Nanobody designs against a Polaribacter HPt domain-containing protein

Target sequence: MQIENILTSEVVDLTSLKSFFSSDKDSLIQLVTVYLSDTKPRLALLKKSMDNVNYEEVRSICHFLKSSLGLMGVSCLEEITSLEKRAQNLDPEPIINERLQPITKVLDESIVEYQRILDQLQAL

Starting nanobody, numbered sequentially along the chain like the target: EVQLVESGGGLVQAGGSLRLSCAASGSIGDDDFVGWYRQAPGKQRVVVASILGGYYEIYSNSVKGRFTISRDNAKNTVYLQMNSLKPEDTAVYYCWLFDGGRGGYWGQGTQVTVSS

Backbone model:
């Protein structure tokens, strides 16, 4: 299976990855590995905040993820940007929880998809 | 819109060193992705080195151990230290910046020529 066949998805927009990394399997593996290792624990913390909001932690995670979500084509950049501002402003917990729901779902889906891509890249 | 301007390229003998700089017209965020790619005549553009979101440095296998990427966000500058240069490193080197809120930006490139 060729790299260009592996870099296909209906879940994440791979345009930027292809533009920057399309012919370098080892760099792609490193990038996807970093995305997964950074995002999985932060997603767990975001889900924990749905029980009892940690405002600074939510703000910090949103700030951290903005660049990676754009490069990795994960379609919640506007939601993450809005949530960062709302957490910084100390918006009420129901508002924060409402915004966390779709974000955590999109992040979960991206993790499953990038794990599939990583497994395929590593089998080459 | 952010503008990126590369400098520090030139002609160098094999085994030599160069340091490339990339000046950004706006601020570089601590979590922004920054990097360098290169393109030799008639070849595809390839990634050389990247700093992803923090401390994660990624290098292509062809430059690992020889090149070092760094950044100084207070000076809005990204660097590429290139040691033990080989003729195969001859290319135009481009800086890139990816800011998820502002998108991706590319420089105009700086020529590096390594003579044998």

All structures and binding outcomes here were predicted, and no experimental affinity data support them.

Design 1. E57K reversed the charge of a CDR2 glutamate that only grazed the target's Q30. The mutation probably made no difference to predicted binding, and the starting nanobody remained the incumbent. K57 made no lasting target contact, while the binder's Y55 gained a hydrogen bond to the target's D38. Position 57 seemed too peripheral for its charge to matter.

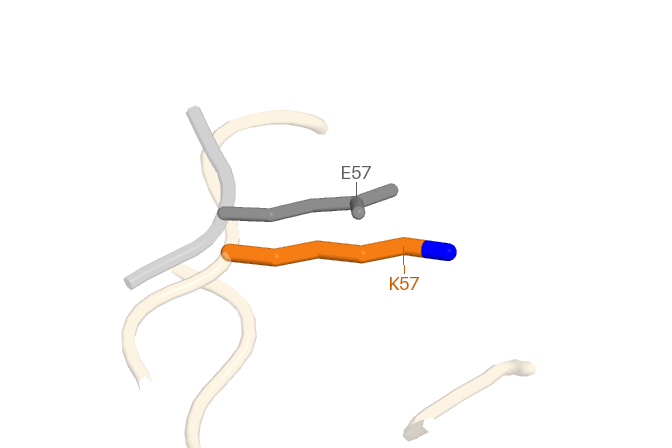
E57K, with no target residue near enough to draw; close-ups show old side chains in gray, new ones in orange and target residues in blue. Throughout, dashed lines are the polar contacts of just the one model drawn; the text counts only contacts that most of the models share.

Design 2. L52K, I58W and Y59F all fell in CDR2. L52 had rested against the target's L31, I58 had covered its S27, Q30 and L31, and Y59 had brushed Q30. As a result of these mutations, predicted affinity decreased. The binder could not be placed reliably. A charge beside a target leucine or the bulk of tryptophan may have been responsible, but the effects were not separable.

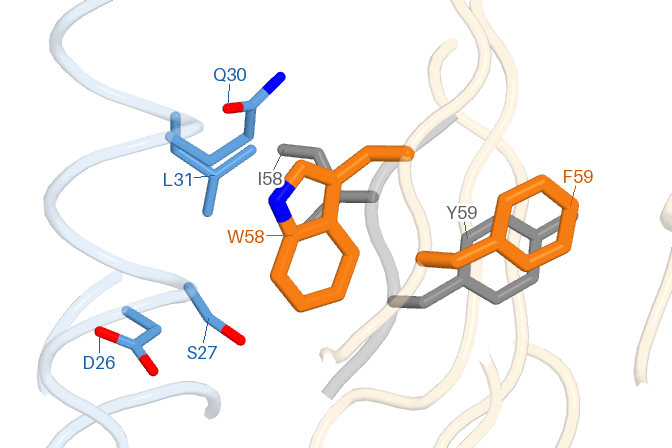
I58W and Y59F with target residues D26, S27, Q30 and L31.

Design 3. D32S and F33R in CDR1 came with G100I in CDR3. D32 had hydrogen-bonded to the target's S67, F33 had lain across its S67, S68 and L71, and G100 had skimmed K66, S67 and L77. Relative to the incumbent, the set was predicted to be detrimental to binding, and no dependable pose emerged. Arginine against the nonpolar L71 was one plausible cause, though either other mutation could have contributed.

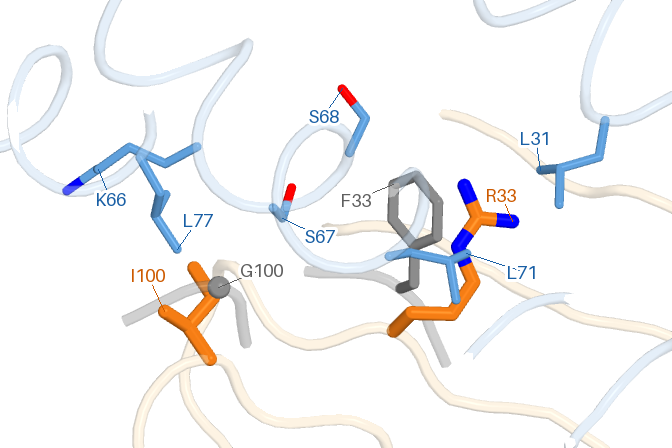
F33R and G100I with target residues L31, K66, S67, S68, L71 and L77.

Design 4. F33V alone shrank the side chain that met the target's S67, S68 and L71. With it, the binder appeared to bind just as tightly in the prediction, and the incumbent stayed. V33 retained only L71, and the binder's D31 lost its packing against the target's F64. A small hydrophobic group reaching L71 was apparently enough here.

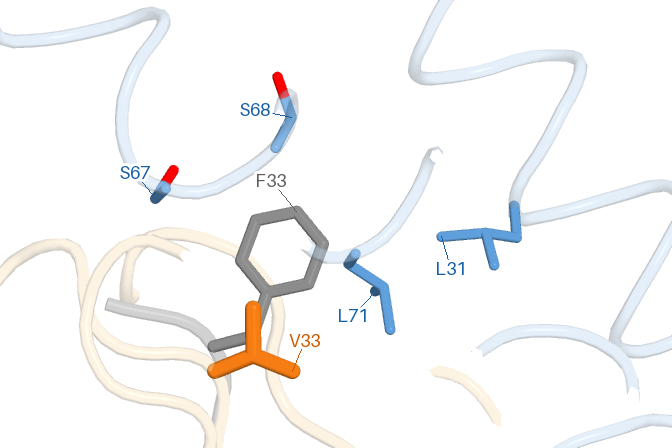
F33V with target residues L31, S67, S68 and L71.

Design 5. F98G removed the CDR3 ring that sat against the target's F20, G70 and L71. This was predicted to impair binding, and the modelled complex became uncertain. Because G70 has no side chain, it leaves room for a ring to lie close to the helix, and glycine at binder position 98 presumably left that nonpolar space empty.

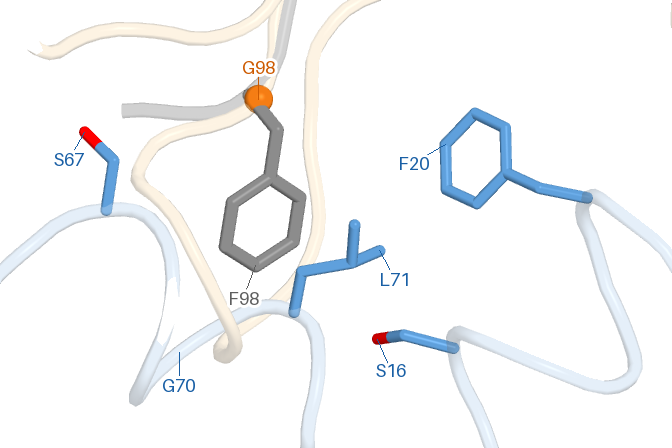
F98G laid onto the earlier design's pose, with target residues S16, F20, S67, G70 and L71.

Design 6. D31N, F98E and D99P were made together. D31 had touched the target's F64 and hydrogen-bonded through its backbone to S67, F98 had occupied the F20, G70 and L71 patch, and D99 had lightly met S67. Computed affinity fell as a result, with no trustworthy pose. Burying glutamate in a hydrophobic patch would be costly, although proline might also have distorted CDR3.

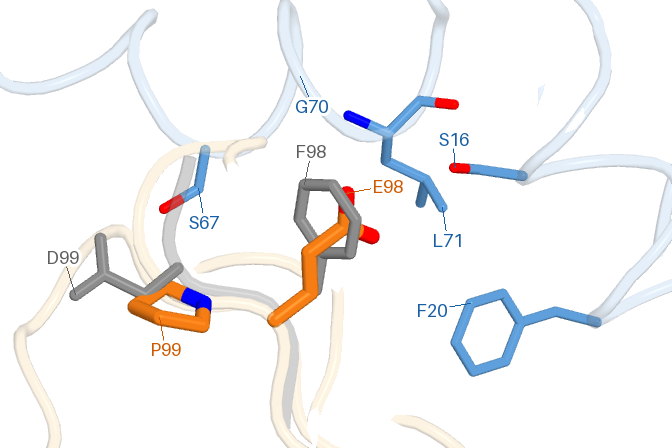
F98E and D99P laid onto the earlier design's pose, with target residues S16, F20, S67, G70 and L71.

Design 7. D32H, F33V and I58Q altered the hydrogen-bond partner of the target's S67, the ring over its S67, S68 and L71, and the isoleucine on its S27, Q30 and L31. The combination was likely detrimental to modelled binding compared with the incumbent, and its placement was unresolved. Since F33V had been tolerated alone, suspicion fell on D32H, I58Q or the mutations acting together.

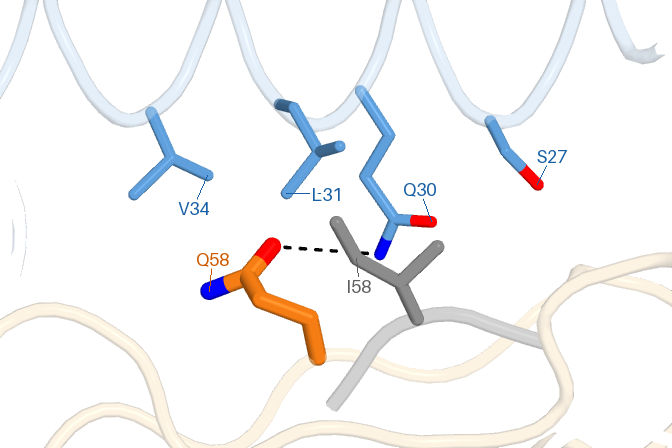
I58Q with target residues S27, Q30, L31 and V34.

Design 8. F98Q put an amide in place of the ring on the target's F20, G70 and L71. With this mutation, the modelled binder appeared to bind less tightly and found no convincing pose. Glutamine restored some of the volume that glycine lacked, so the result suggested that the patch needed a flat, nonpolar partner as well.

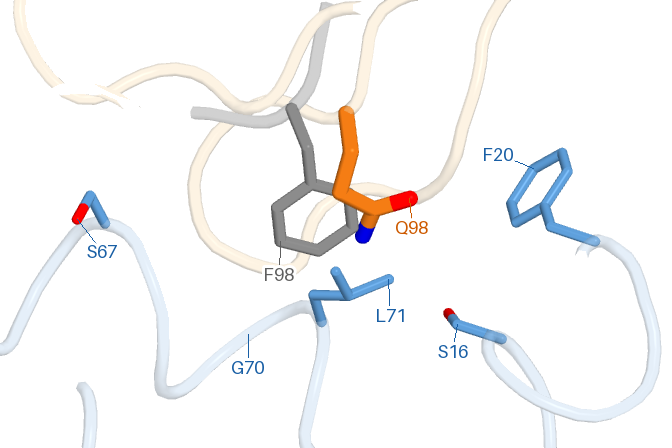
F98Q with target residues S16, F20, S67, G70 and L71.

Design 9. W96Y, F98L and G100L reworked CDR3. W96 had leaned on the target's F20 and F21, F98 on its F20, G70 and L71, and G100 had just reached K66, S67 and L77. Together they were expected to impair binding, and the new contacts could not be assigned. All the replacements offered nonpolar surface, which hinted that shape mattered too, without showing which position was at fault.

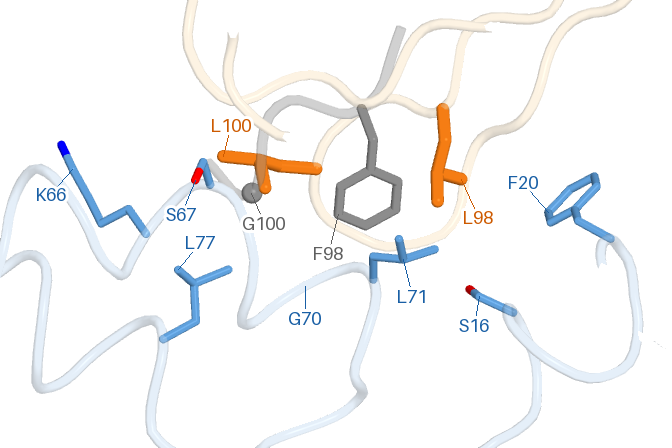
F98L and G100L with target residues S16, F20, K66, S67, G70, L71 and L77.

Design 10. D31N, Y56T and G104Q spanned the three CDRs. D31 had contacted the target's F64 and, by a backbone hydrogen bond, S67. Y56 had packed against the target's V34 and D38 and hydrogen-bonded to D38, while G104 had no stable contact. As a result of these mutations, predicted affinity increased, and this design became the incumbent. N31 kept F64 without the S67 bond, T56 kept only V34, and Q104 reached the target's F20. The binder's framework Y37 also gained a hydrogen bond to the F20 backbone. Fuller coverage of F20, or removing a charge beside F64, may have helped, but no single mutation could be credited.

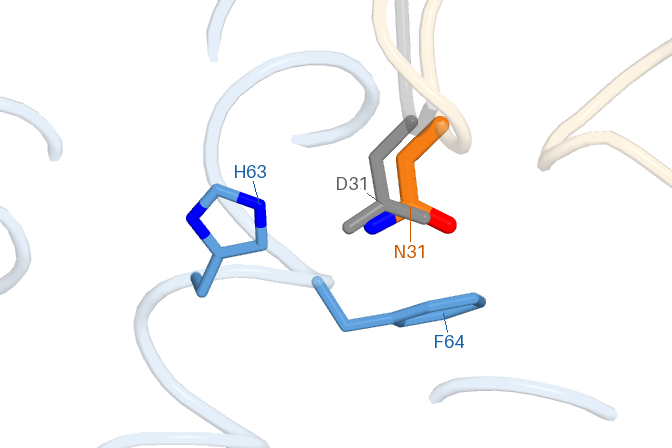
D31N with target residues H63 and F64.

Design 11. G53I, I58Y and W96T replaced a glycine at the edge of the target's F64, the isoleucine facing its S27, Q30 and L31, and the tryptophan on its F20. Relative to the new incumbent, they were predicted to be very detrimental to binding. No reliable complex was obtained. Losing the broad tryptophan ring was a reasonable suspect, as was crowding from the larger CDR2 residues.

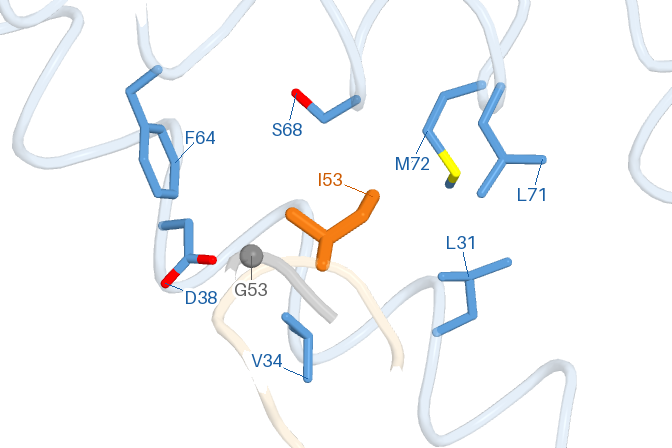
G53I with target residues L31, V34, D38, F64, S68, L71 and M72.

Design 12. G100A added a methyl group where the binder passed close to the target's K66, S67 and L77. The modelled binder appeared to hold the target just as tightly, so the mutation was not retained. A100 packed against L77. There seemed to be room for a small side chain, but little to gain from it.

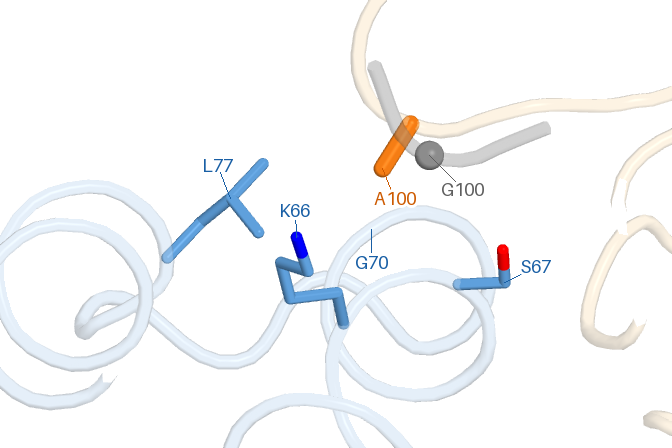
G100A with target residues K66, S67, G70 and L77.

Design 13. Y55G removed a CDR2 tyrosine that had no persistent contact with the target. It was predicted to improve binding greatly, and the design became the incumbent. G55 made no lasting contact either. Elsewhere, the binder's I58 traded the target's L31 for F21, and W96 gained the target's L71. The contacts at position 55 did not explain the gain, though glycine may have let the loop turn more easily and seated its neighbours better.

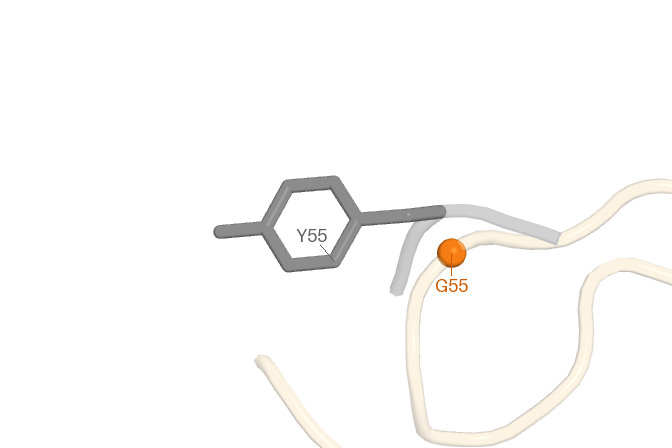
Y55G, with no target residue near enough to draw.

Design 14. N31R, G54P and F98Y came next. In the incumbent, N31 touched the target's F64 and again made a backbone hydrogen bond to S67, G54 grazed its D38 and F64, and F98 covered F20, G70 and L71. As a result of the mutations, predicted affinity dropped sharply. R31 kept the old contacts and added the target's H63, P54 lost touch with the target, and Y98 kept its patch while hydrogen-bonding to the G70 backbone. However, the binder's L52 left the target's V34, and both I58 and W96 left F21. Proline may have bent CDR2 away, or the new hydroxyl may have shifted the binder; the added contacts apparently did not compensate.

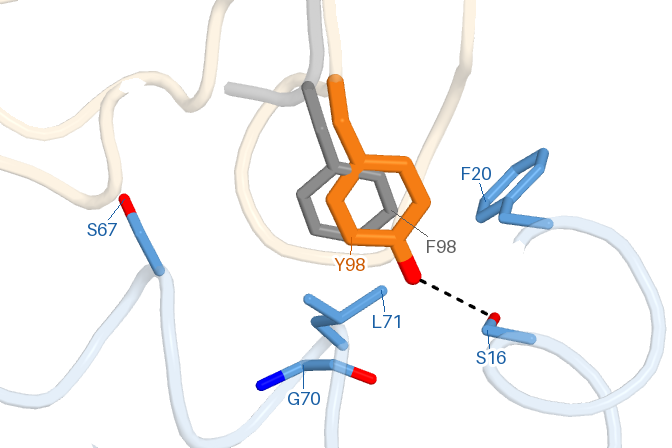
F98Y with target residues S16, F20, S67, G70 and L71.

Design 15. F33I exchanged the ring on the target's S67, S68 and L71 for a branched aliphatic side chain. It was likely neutral for computed binding relative to the incumbent, which stayed in place. I33 held S67 and L71, the binder's N31 gained a hydrogen bond to the target's H63, and I58 lost the target's S27. Like valine earlier, isoleucine suggested that position 33 did not need an aromatic ring.

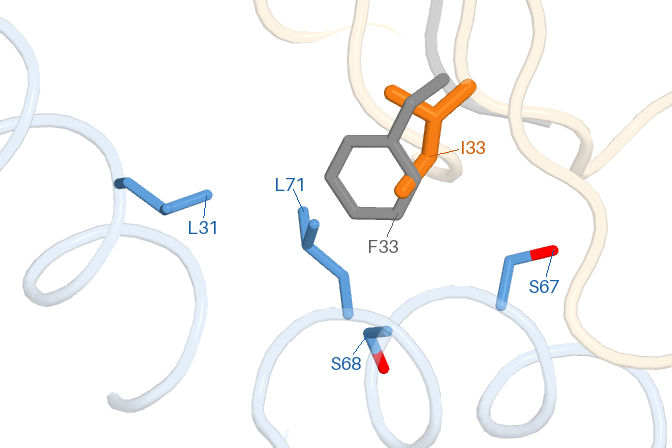
F33I with target residues L31, S67, S68 and L71.

Design 16. L52N put a polar residue of similar size where leucine nestled against the target's L31 and V34. With it, the binder appeared to bind far less tightly in the prediction. N52 only skirted the target's V34 and D38. The binder's D30 and N31 gained hydrogen bonds to the target's H63 and its backbone, respectively, but N31 lost F64, and I58 slipped from the target's F21 back to L31. The amide was presumably a poor match for this aliphatic surface, consistent with the decline when lysine was among the mutations in design 2.

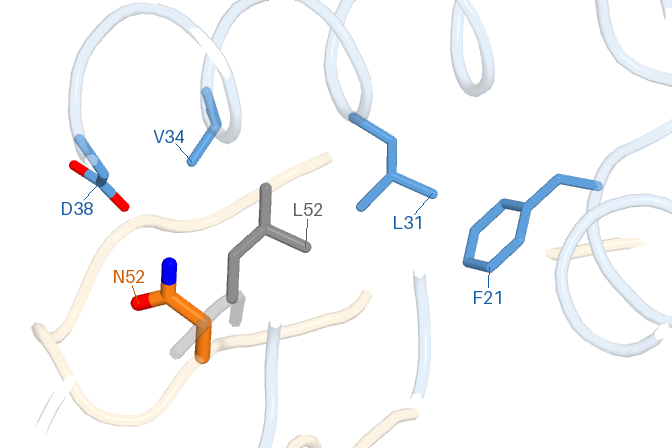
L52N with target residues F21, L31, V34 and D38.

Design 17. G29L, F33I and G53T were combined. G29 had no steady partner, F33 lay on the target's S67, S68 and L71, and G53 barely reached its F64. The set was predicted to improve binding, and the design became the incumbent. L29 remained out of steady contact, I33 held S67 and L71, and T53 packed against F64. The binder's N31 moved from F64 to the target's H63, hydrogen-bonding to its backbone, and D30 also bonded to H63. F33I had been neutral alone, and these H63 bonds had not rescued design 16, so the T53 contact was a plausible contributor, though never tested by itself.

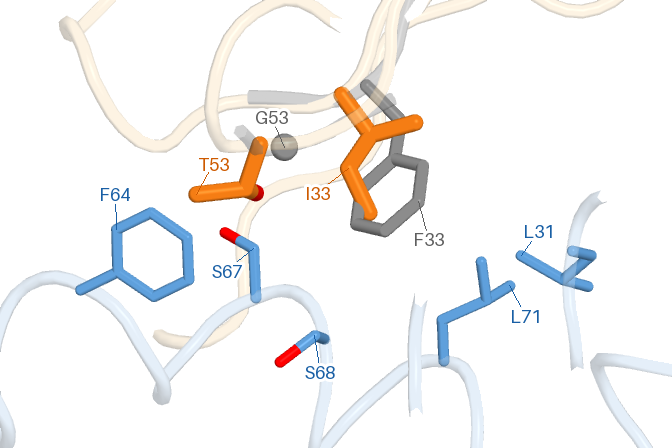
F33I and G53T with target residues L31, F64, S67, S68 and L71.

Design 18. E57Y, I58W and F98N changed a glutamate marginally touching the target's Q30, the isoleucine on its F21 and Q30, and the ring on its F20, G70 and L71. Computed affinity decreased steeply as a result, and the binder's position could not be established. F98N echoed the polar substitution in design 8, while I58W may have added crowding.

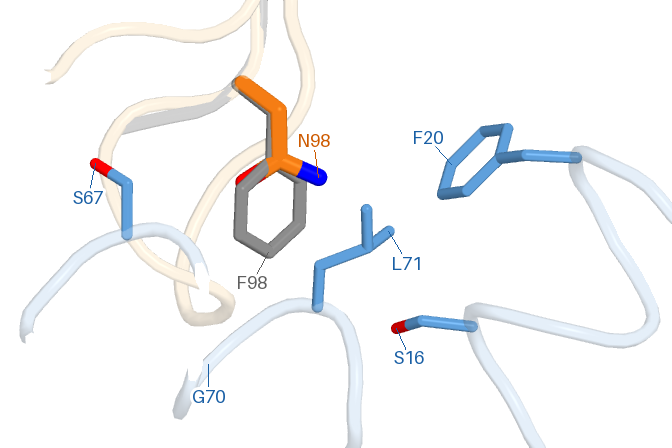
F98N laid onto the earlier design's pose, with target residues S16, F20, S67, G70 and L71.

Design 17 was the best overall, with a confidently modelled interface and far better predicted binding than the start. It carried G29L, D31N, F33I, G53T, Y55G, Y56T and G104Q.

Final sequence: EVQLVESGGGLVQAGGSLRLSCAASGSILDNDIVGWYRQAPGKQRVVVASILTGGTEIYSNSVKGRFTISRDNAKNTVYLQMNSLKPEDTAVYYCWLFDGGRGQYWGQGTQVTVSS

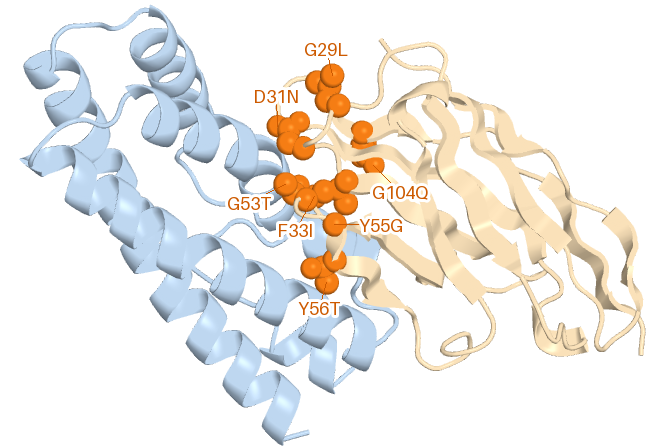
The whole final complex, with the target in pale blue, the binder in pale orange and side chains that differ from the start as orange spheres.

The predictions favored a binder that covered the target's hydrophobic F20, F21, L31, V34 and L71. Single mutations gave the clearest support for phenylalanine at binder position 98, against F20, G70 and L71, and leucine at 52, against L31 and V34. The binder's W96 and I58 also looked worth keeping for their packing on F21, although they were only mutated in groups. Its Y37, Q104 and W106 completed the cover of F20.

Binder position 33 accepted valine, isoleucine or phenylalanine against the target's L71. The predictions strongly preferred glycine to tyrosine at 55, and the best design used threonines at 53 and 56 to meet the target's F64 and V34. Hydrogen bonds lined the rim, from the binder's D30 and N31 to the target's H63, from the N31 and G100 backbones to S67, from the Y59 backbone to Q30, and from N61 to D26.

The changes to avoid, on these predictions, were polar residues at binder positions 52 and 98 and glycine at 98. With less certainty, the same applied to large aromatics at 58, replacements for W96, arginine at 33 and proline at 54. Extra hydrogen bonds did not appear to make up for lost hydrophobic packing.